# Fitting a helical minibinder to the surface of azurin

Binding the surface of a compact protein poses a chemical trade. Covering nonpolar side chains releases water and favors association, but any polar group buried alongside them loses its water and needs a new partner. In this case a 73-residue helical minibinder faced that trade on azurin, a small copper protein from Pseudomonas.

Target sequence: MRNALILGMLISTGAIANECQVVITSNDQMQYSTKMINLPKSCTELAITLKHVGKLPRLAMGHNLVVVKKSDLDAVAADAVSAGSHNGYLKPNDERVLAHTALLGGGEESTVLLDAKKIDPSADYVFFCSFPGHRSIMQGALNLIP

Starting binder sequence: QQELNFEDYELKSMLPFYSNIILELQQIGENGELEDYEMTEEQEKTALKILKRWYKRALKQYLYRKGLLTFEQ

Co-folded model of the target and the binder:
């Protein structure tokens, strides 16, 4: 007697469909590869990967990608400057930030999941780089699409 | 067209911040510390060029807002 049936814990790691993920590059000229991120209504979450394709270090040309309600952008960006480099230029536990990547130097990448339930269809949303001075060039719209 | 209105916080943070980073990067190079930041001399030169260009752009926008410069190329 007998086989012990080892009921392994089933860890469901749900696959992210191609339309529910996006890869964005950033560079040494303070540019994202796009001004627009689309979130299809079919996605319960969006995987956002930021790649820094430049060569400059985080100190001189750091990039992250931060998603906020457009009405919160100015306040979050100001608090990010005050938070300093040791906090990756984001206020710790900022509830206004819906998703953010790590702050990257050249050659690095970071992936974050944006929970679609955090998006109010009646509001406008943006993504930006919170490294001081970068948001004037490095920002774009987050759009809900069918 | 929306009026181009740079927020006071934006202008107040960009100018001194770029100035401070430029000085800090120069000091890192002068102190022989580039390798501690995983940076070559060529990378330092490129970073300074880019940061100084953005400082000049921020200064032009500030002067434009203050009426001390017309927006021309």
């Amino acid at each position: 007697m007998r086989n012990a049936l080892i009921l392994g814990m089933l860890i469901s790691t749900g696959a992210i469909a191609n339309e529910c993920q996006v890869v964005i590059t950033s560079n040494d000229q303070m540019q994202y590869s796009t001004k627009m991120i689309n979130l299809p209504k079919s996605c319960t979450e969006l995987a956002i990967t930021l790649k820094h394709v430049g060569k400059l270090p985080r100190l001189a040309m750091g990039h992250n990608l931060v998603v906020v309600k457009k009405s919160d952008l100015d306040a979050v960006a100001a608090d990010a400057v005050s938070a300093g480099s040791h906090n990756g230029y984001l206020k710790p536990n900022d509830e206004r930030v819906l998703a953010h990547t790590a702050l990257l130097g050249g050659g690095e990448e970071s992936t974050v999941l944006l929970d679609a339930k955090k998006i109010d269809p009646s509001a406008d949303y943006v993504f930006f780089c919170s490294f001081p001075g970068h948001r004037s060039i490095m920002q774009g719209a987050l759009n809900l699409i069918p | 067209q929306q009026e181009l209105n740079f927020e006071d916080y934006e202008l107040k943070s960009m100018l001194p911040f770029y100035s401070n980073i430029i000085l800090e990067l120069q000091q890192i190079g002068e102190n022989g510390e580039l390798e501690d930041y995983e940076m070559t001399e060529e990378q330092e030169k490129t970073a300074l060029k880019i940061l100084k260009r953005w400082y000049k752009r921020a200064l032009k926008q500030y002067l434009y807002r203050k009426g001390l410069l017309t927006f021309e190329q």

Every structure described here, and every rise, fall or lack of change in binding, was estimated by computation rather than measured. In each round a script applied one or more mutations to the best design so far. The starting design had no reliably predicted position on azurin.

## The binder's N-terminal region and helices

Round 1 changed binder Glu7 to Tyr, and computed binding stayed about level. An aromatic ring replaced a negative charge in the loop before helix 1, but the binder still had no well-defined placement. The mutation was not kept.

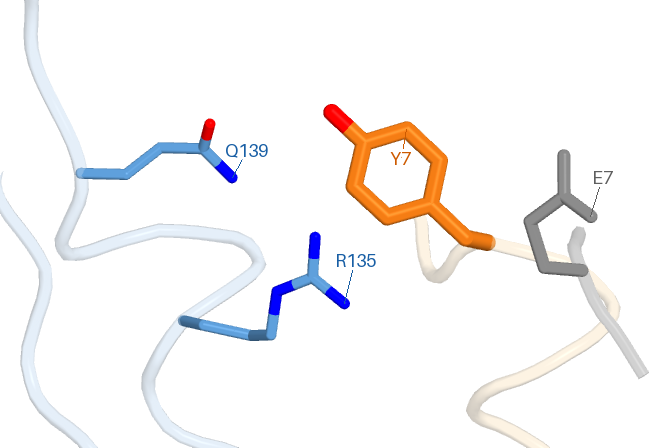
Glu7 to Tyr is shown near target Arg135 and Gln139, with the old binder laid onto the new pose, the old side chain gray, the new one orange and target residues blue. Throughout, dashed lines are the polar contacts of just the one model drawn; some don't hold up in repeat predictions, and the text doesn't count them.

In round 2, binder Glu10 to Met sent computed binding down. Helix 1 exchanged a carboxylate for a flexible nonpolar chain. Neither version docked convincingly, so contacts could not explain the decline, and Glu10 stayed.

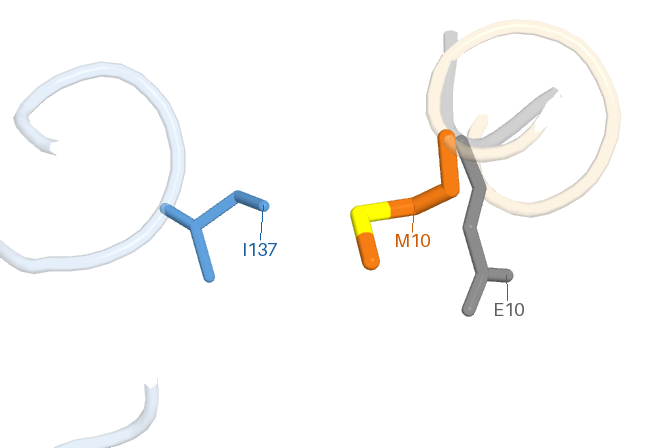
Glu10 to Met is shown near target Ile137, with the old binder laid onto the new pose.

Round 3 tried binder Arg57 to Tyr, which left computed binding essentially unchanged. Trading a positive charge for a ring in helix 3 did not resolve where the binder sat, and the starting design remained in place.

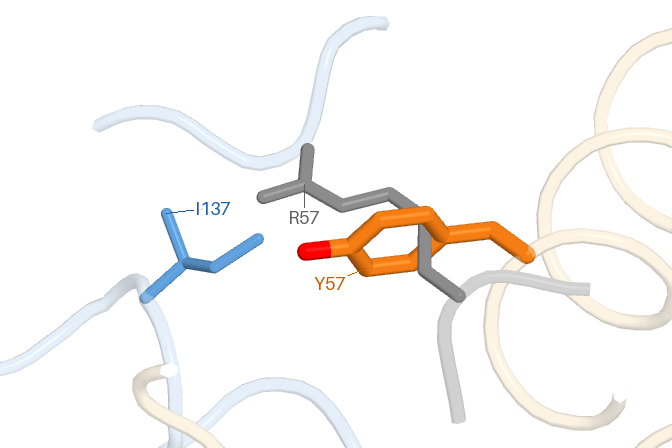
Arg57 to Tyr is shown with target Ile137.

Round 4 paired binder Tyr9 to Met with Ile21 to Met, and computed binding hardly moved. With these flexible side chains in helix 1 the complex was still uncertain, and neither was carried forward.

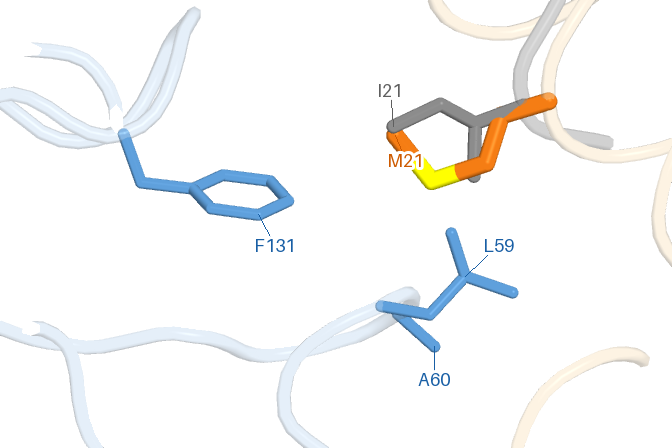
Ile21 to Met is shown with target Leu59, Ala60 and Phe131.

## The faces of helices 3 and 1

Round 5 combined binder Gln1 to Ser with Trp54 to Phe, and computed binding went up. A credible arrangement now emerged, in which Phe54 of helix 3 rested against target Met30 while binder Ser1 made no lasting contact. Aromatic rings pair well with the polarizable side chain of methionine, and the smaller ring may have fitted where tryptophan could not, although the two mutations were not tested separately. Both entered the best design so far.

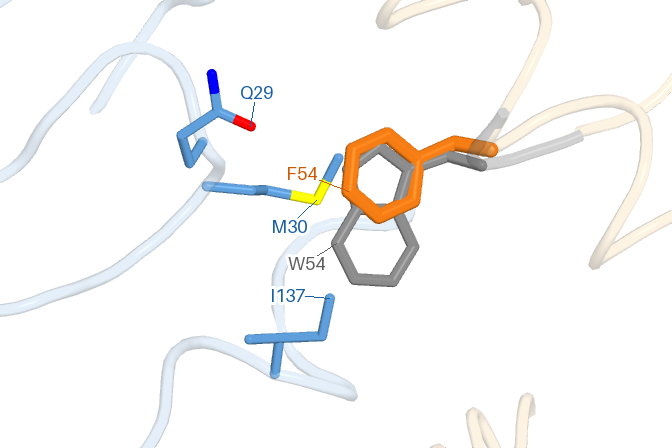
Trp54 to Phe is shown with target Gln29, Met30 and Ile137.

In round 6, binder Gln43 to Asn and Leu51 to Glu drove computed binding down sharply. Gln43 had formed a hydrogen bond to the backbone of target Lys55, and Leu51 had leaned on target Ala60. The variant could no longer be placed reliably and was discarded. The shorter amide may have fallen short of its partner, or the new charge may have been costly beside a nonpolar surface.

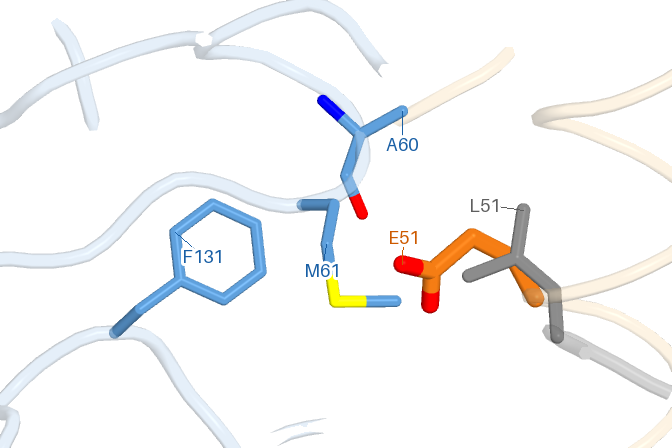
Leu51 to Glu is shown with target Ala60, Met61 and Phe131.

Round 7 introduced binder Glu3 to Phe, Met14 to Thr and Tyr18 to Phe, and computed binding rose. Position 18 gave up a hydrogen bond to the backbone of target Pro132 and settled against target Met30. Thr14 only grazed target Gly133, where methionine had packed, and position 3 had no steady partner before or after.

Elsewhere, binder Phe17 moved from target Tyr89 and Phe131 to Val81. Binder Leu25 met target Leu59 and Ala60, while binder Leu51 left that alanine. Helix 1 seemed to have found a better nonpolar fit, though no single mutation could be credited. All three were kept.

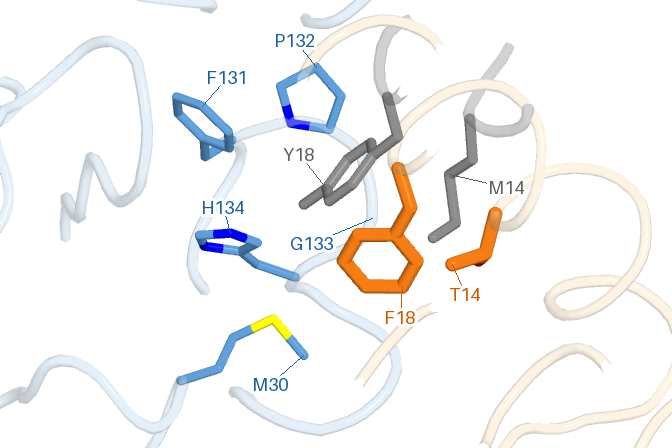
Tyr18 to Phe and Met14 to Thr are shown with target Met30 and the stretch from Phe131 to His134.

Round 8 changed binder Gln43 to Lys, and computed binding went down. The hydrogen bond to the backbone of target Lys55 gave way to glancing contact with Lys55 and Leu56, and binder Leu25 lost its packing against target Ala60. A neutral amide probably suited this backbone better than a longer, positive side chain beside another lysine. Gln43 was retained.

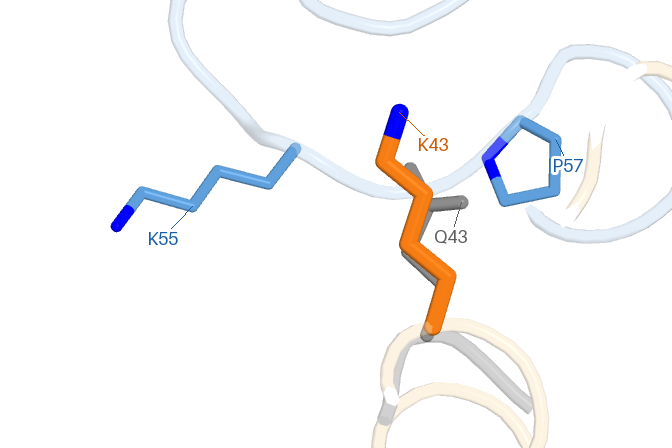
Gln43 to Lys is shown with target Lys55 and Pro57.

With binder Phe6 to His and Phe18 to His in round 9, computed binding fell steeply. The phenylalanines had covered target Ile137 and Met30, respectively, and the variant had no dependable docking arrangement. Histidine, smaller and more polar, was plausibly a poor substitute at one or both sites. The pair was dropped.

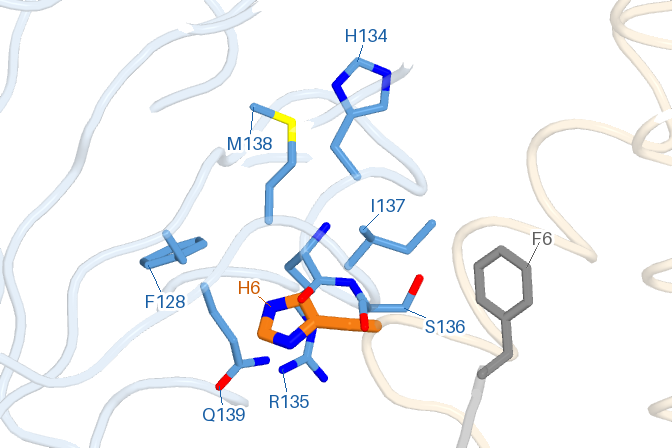
Phe6 to His is shown near target Arg135, Ser136 and Ile137, with the variant laid onto the earlier design's pose.

Round 10 tested binder Phe17 to Pro with Ile50 to Lys, and computed binding went far down. Phe17 had lain against target Val81 and Pro132, while Ile50 had lightly brushed target Asp28, Gln29, Leu56 and Met61. The binder's placement became uncertain, and neither mutation was kept. Proline removed the ring and may have distorted helix 1, while lysine may have brought charge too near nonpolar groups.

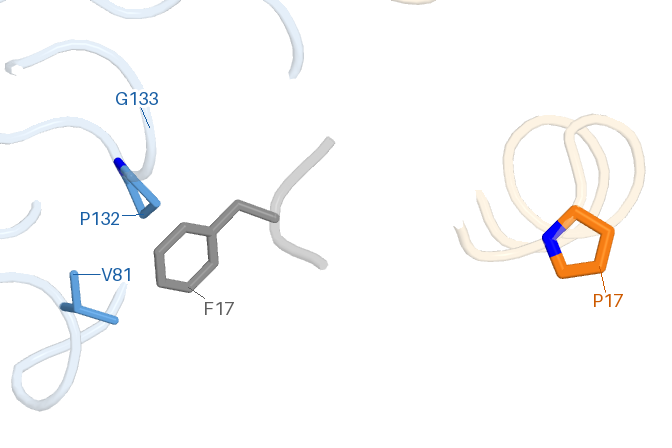
Phe17 to Pro is shown near target Val81, Pro132 and Gly133, with the variant superimposed on the earlier pose.

In round 11, binder Thr14 to Val and Ile50 to Leu lowered computed binding. Both original residues had made only marginal contact, Thr14 with target Gly133 and Ile50 with the surface around target Asp28 and Leu56. Those contacts did not explain why such modest substitutions left the complex poorly defined. Both were set aside.

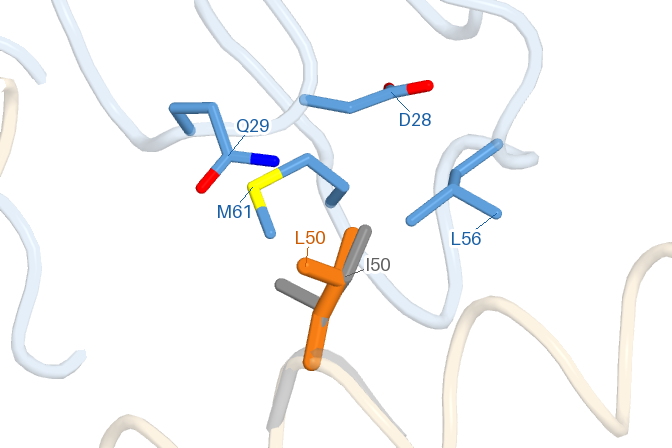
Ile50 to Leu is shown near target Asp28, Gln29, Leu56 and Met61, with the variant laid onto the earlier pose.

## Helix 1 along target Ala60, Val81 and Gly133

Round 12 changed binder Ile21 to Gln, and computed binding went up. Glutamine preserved the packing against target Phe131 and added hydrogen bonds to the backbone of target Leu59 and Ala60. Binder Gln43 also gained contact with target Leu56, and binder Ile50 with target Asp28. The likely advantage was that glutamine could cover a ring with its methylene groups while its amide satisfied nearby backbone. This became the best design so far.

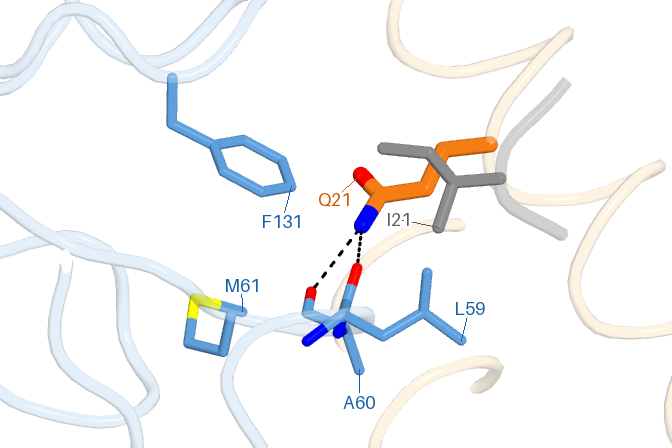
Ile21 to Gln is shown with target Leu59, Ala60, Met61 and Phe131.

Round 13 combined binder Phe18 to Tyr with Gln43 to Glu, and computed binding declined. Tyr18 still lay against target Met30 and Gly133 and added a hydrogen bond to the latter's backbone. Glu43 stayed on target Leu56 but lost contact with Pro57 and the bond to the Lys55 backbone. A charged glutamate side chain cannot donate a hydrogen bond, which offered one explanation, although burying the tyrosine hydroxyl could also have been costly. Neither mutation was adopted.

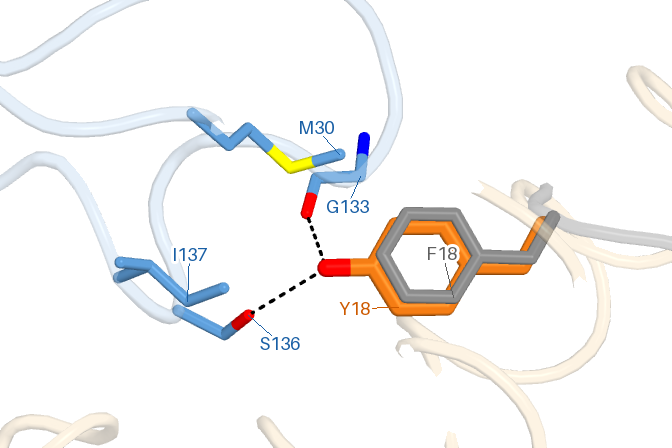
Phe18 to Tyr is shown with target Met30, Gly133, Ser136 and Ile137.

In round 14, binder Phe17 to Gln brought computed binding down by a wide margin. The ring had spanned target Val81, Pro132 and Gly133, whereas glutamine bonded to the Val81 backbone and touched target Tyr89. The binder shifted, bringing its Tyr9 against target Asp74 and breaking the bond from its Gln21 to target Ala60. The new polar contact apparently could not replace a broad nonpolar surface, so Phe17 stayed.

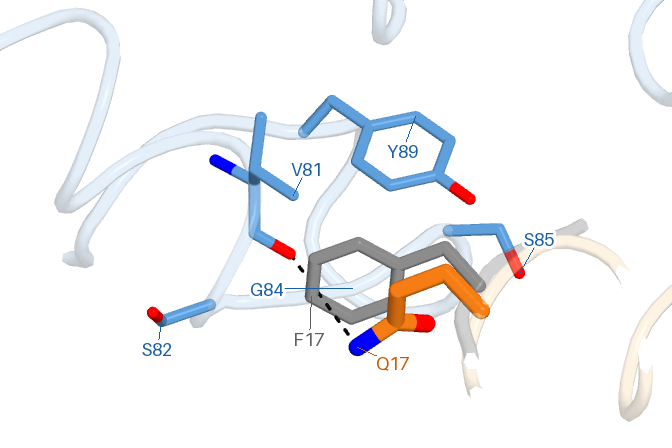
Phe17 to Gln is shown near target Val81, Ser82, Ser85 and Tyr89, with the old binder laid onto the new pose.

Round 15 tried binder Leu25 to Phe and Ile28 to Leu, and computed binding dropped. Leu25 had only skimmed target Leu59 and Ala60, and the larger ring pressed more fully on Ala60. However, position 28 lost its faint contact with target Leu59, and binder Gln21 came away from target Phe131. Added bulk may have disturbed the neighboring fit. The pair was not kept.

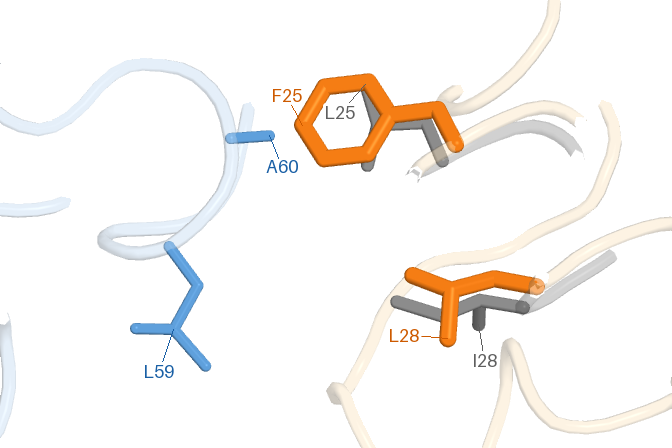
Leu25 to Phe and Ile28 to Leu are shown with target Leu59 and Ala60.

## The surfaces around target Ser136 and Leu56

Round 16 paired binder Phe6 to Trp with Phe54 to Asn, and computed binding went down heavily. Phe6 had contacted target Ser136 and Ile137, and Phe54 had bridged target Gln29, Met30 and Ile137. No trustworthy arrangement remained, perhaps because tryptophan crowded its site or because asparagine left a nonpolar patch uncovered. Both mutations were rejected.

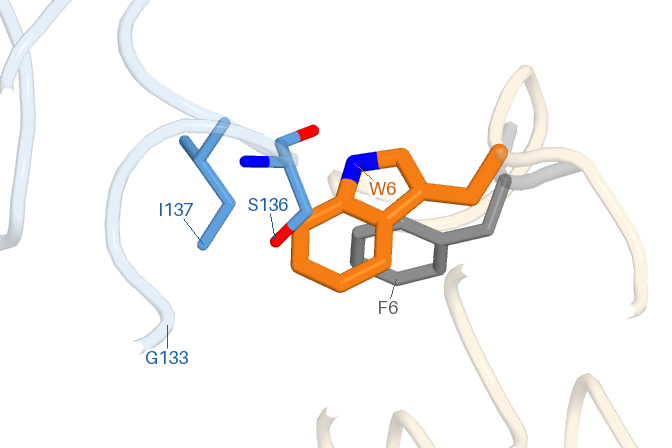
Phe6 to Trp is shown near target Gly133, Ser136 and Ile137, with the variant superimposed on the earlier pose.

In round 17, binder Phe6 to Val and Leu69 to Ile raised computed binding. Valine kept contact with target Ser136 but released Ile137, while position 69 had no steady partner in either form. Binder Tyr9 gained packing and a hydrogen bond with target Asp74, and binder Glu10 came against target Arg135. A smaller residue at position 6 may have let the start of helix 1 settle closer, though its effect was not isolated. Both mutations were carried forward.

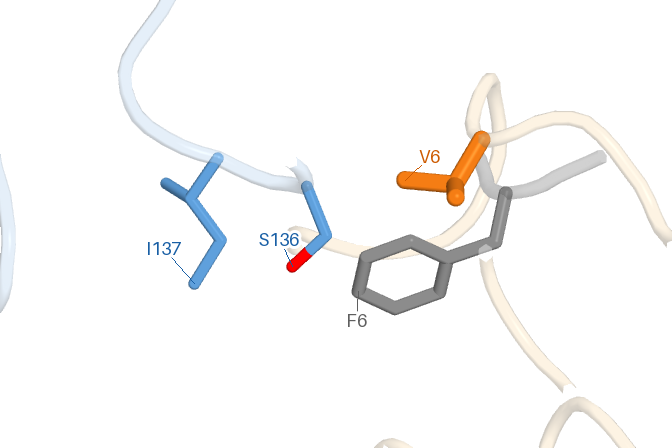
Phe6 to Val is shown with target Ser136 and Ile137.

Round 18 introduced binder Phe18 to Trp, Glu24 to Phe and Ala47 to Gly, and computed binding fell sharply. Phe18 had fitted against target Met30 and Gly133, Glu24 had scarcely reached target Leu59, and Ala47 had rested on target Leu56. The variant lacked a clear placement and was dropped. Crowding by the larger rings or loosening of helix 3 by glycine could have been responsible.

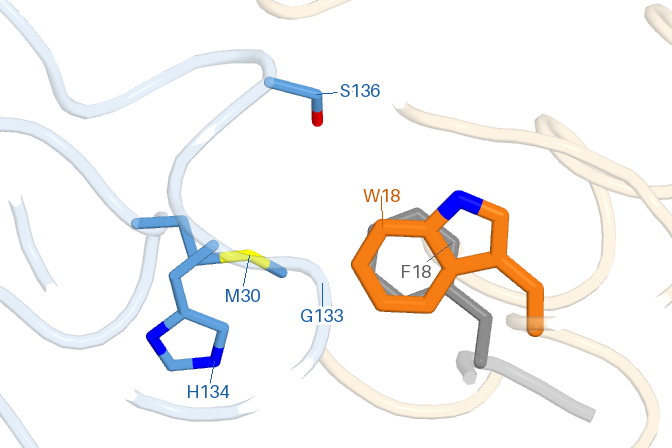
Phe18 to Trp is shown near target Met30, Gly133, His134 and Ser136, with the variant laid onto the earlier pose.

Round 19 combined binder Val6 to Ser, Gln43 to Trp and Phe54 to His, and computed binding went far down. Val6 had met target Ser136, Gln43 had held the target loop from Lys55 to Pro57, and Phe54 had covered target Gln29, Met30 and Ile137. The predicted complex became unreliable, plausibly through loss of both the amide and nonpolar packing. None of the mutations was kept.

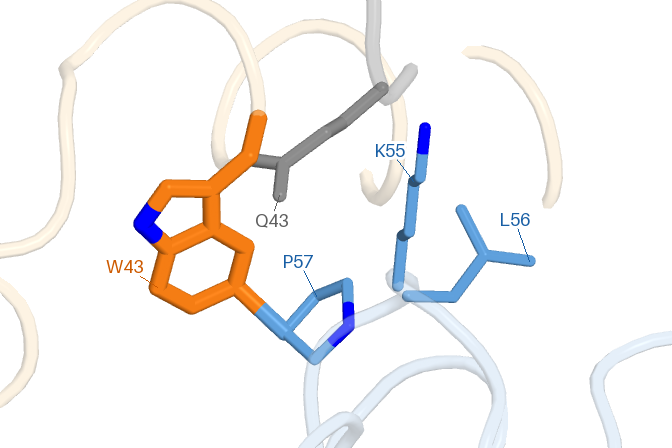
Gln43 to Trp is shown with target Lys55, Leu56 and Pro57.

## The interface as a whole

The best design overall came from round 17, with a confidently predicted interface and computed binding far above that of the start. It carried Gln1 to Ser, Glu3 to Phe, Phe6 to Val, Met14 to Thr, Tyr18 to Phe, Ile21 to Gln, Trp54 to Phe and Leu69 to Ile.

Final binder sequence: SQFLNVEDYELKSTLPFFSNQILELQQIGENGELEDYEMTEEQEKTALKILKRFYKRALKQYLYRKGLITFEQ

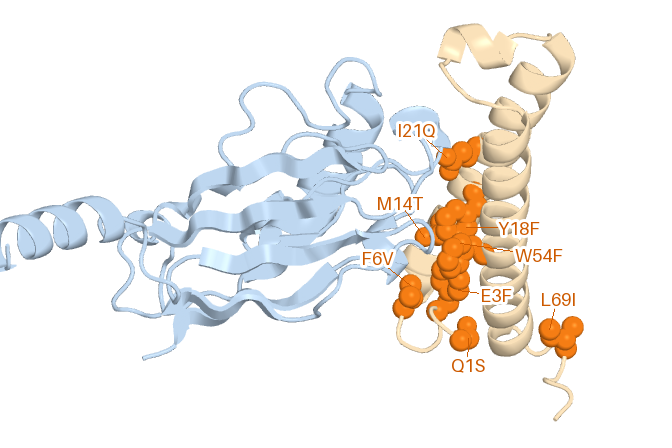
The final complex is shown with azurin pale blue, the binder pale orange and side chains that differ from the start as orange spheres.

The predictions favored a nonpolar center built from binder phenylalanines: Phe17 on target Val81, Pro132 and Gly133, with Phe18 and Phe54 sharing target Met30. Beside it they favored glutamines that both packed and bonded to backbone, Gln21 at target Phe131 and Ala60, and Gln43 along target Lys55 to Pro57. Single mutations supported the choices at binder positions 17, 21 and 43, whereas those at 18 and 54 rested on combined changes. At the rim, the favored design placed a compact Val6 on target Ser136, Tyr9 in a hydrogen bond with target Asp74, and Glu10 in a salt bridge with target Arg135.

The predictions argued against replacing the binder's central rings with polar residues or putting a charge at position 43. Less directly, they disfavored tryptophan at positions 6, 18, 43 and 54, and proline or glycine in the contacting helices. Added hydrogen bonds did not guarantee higher computed binding, and were most useful where the surrounding contacts were preserved.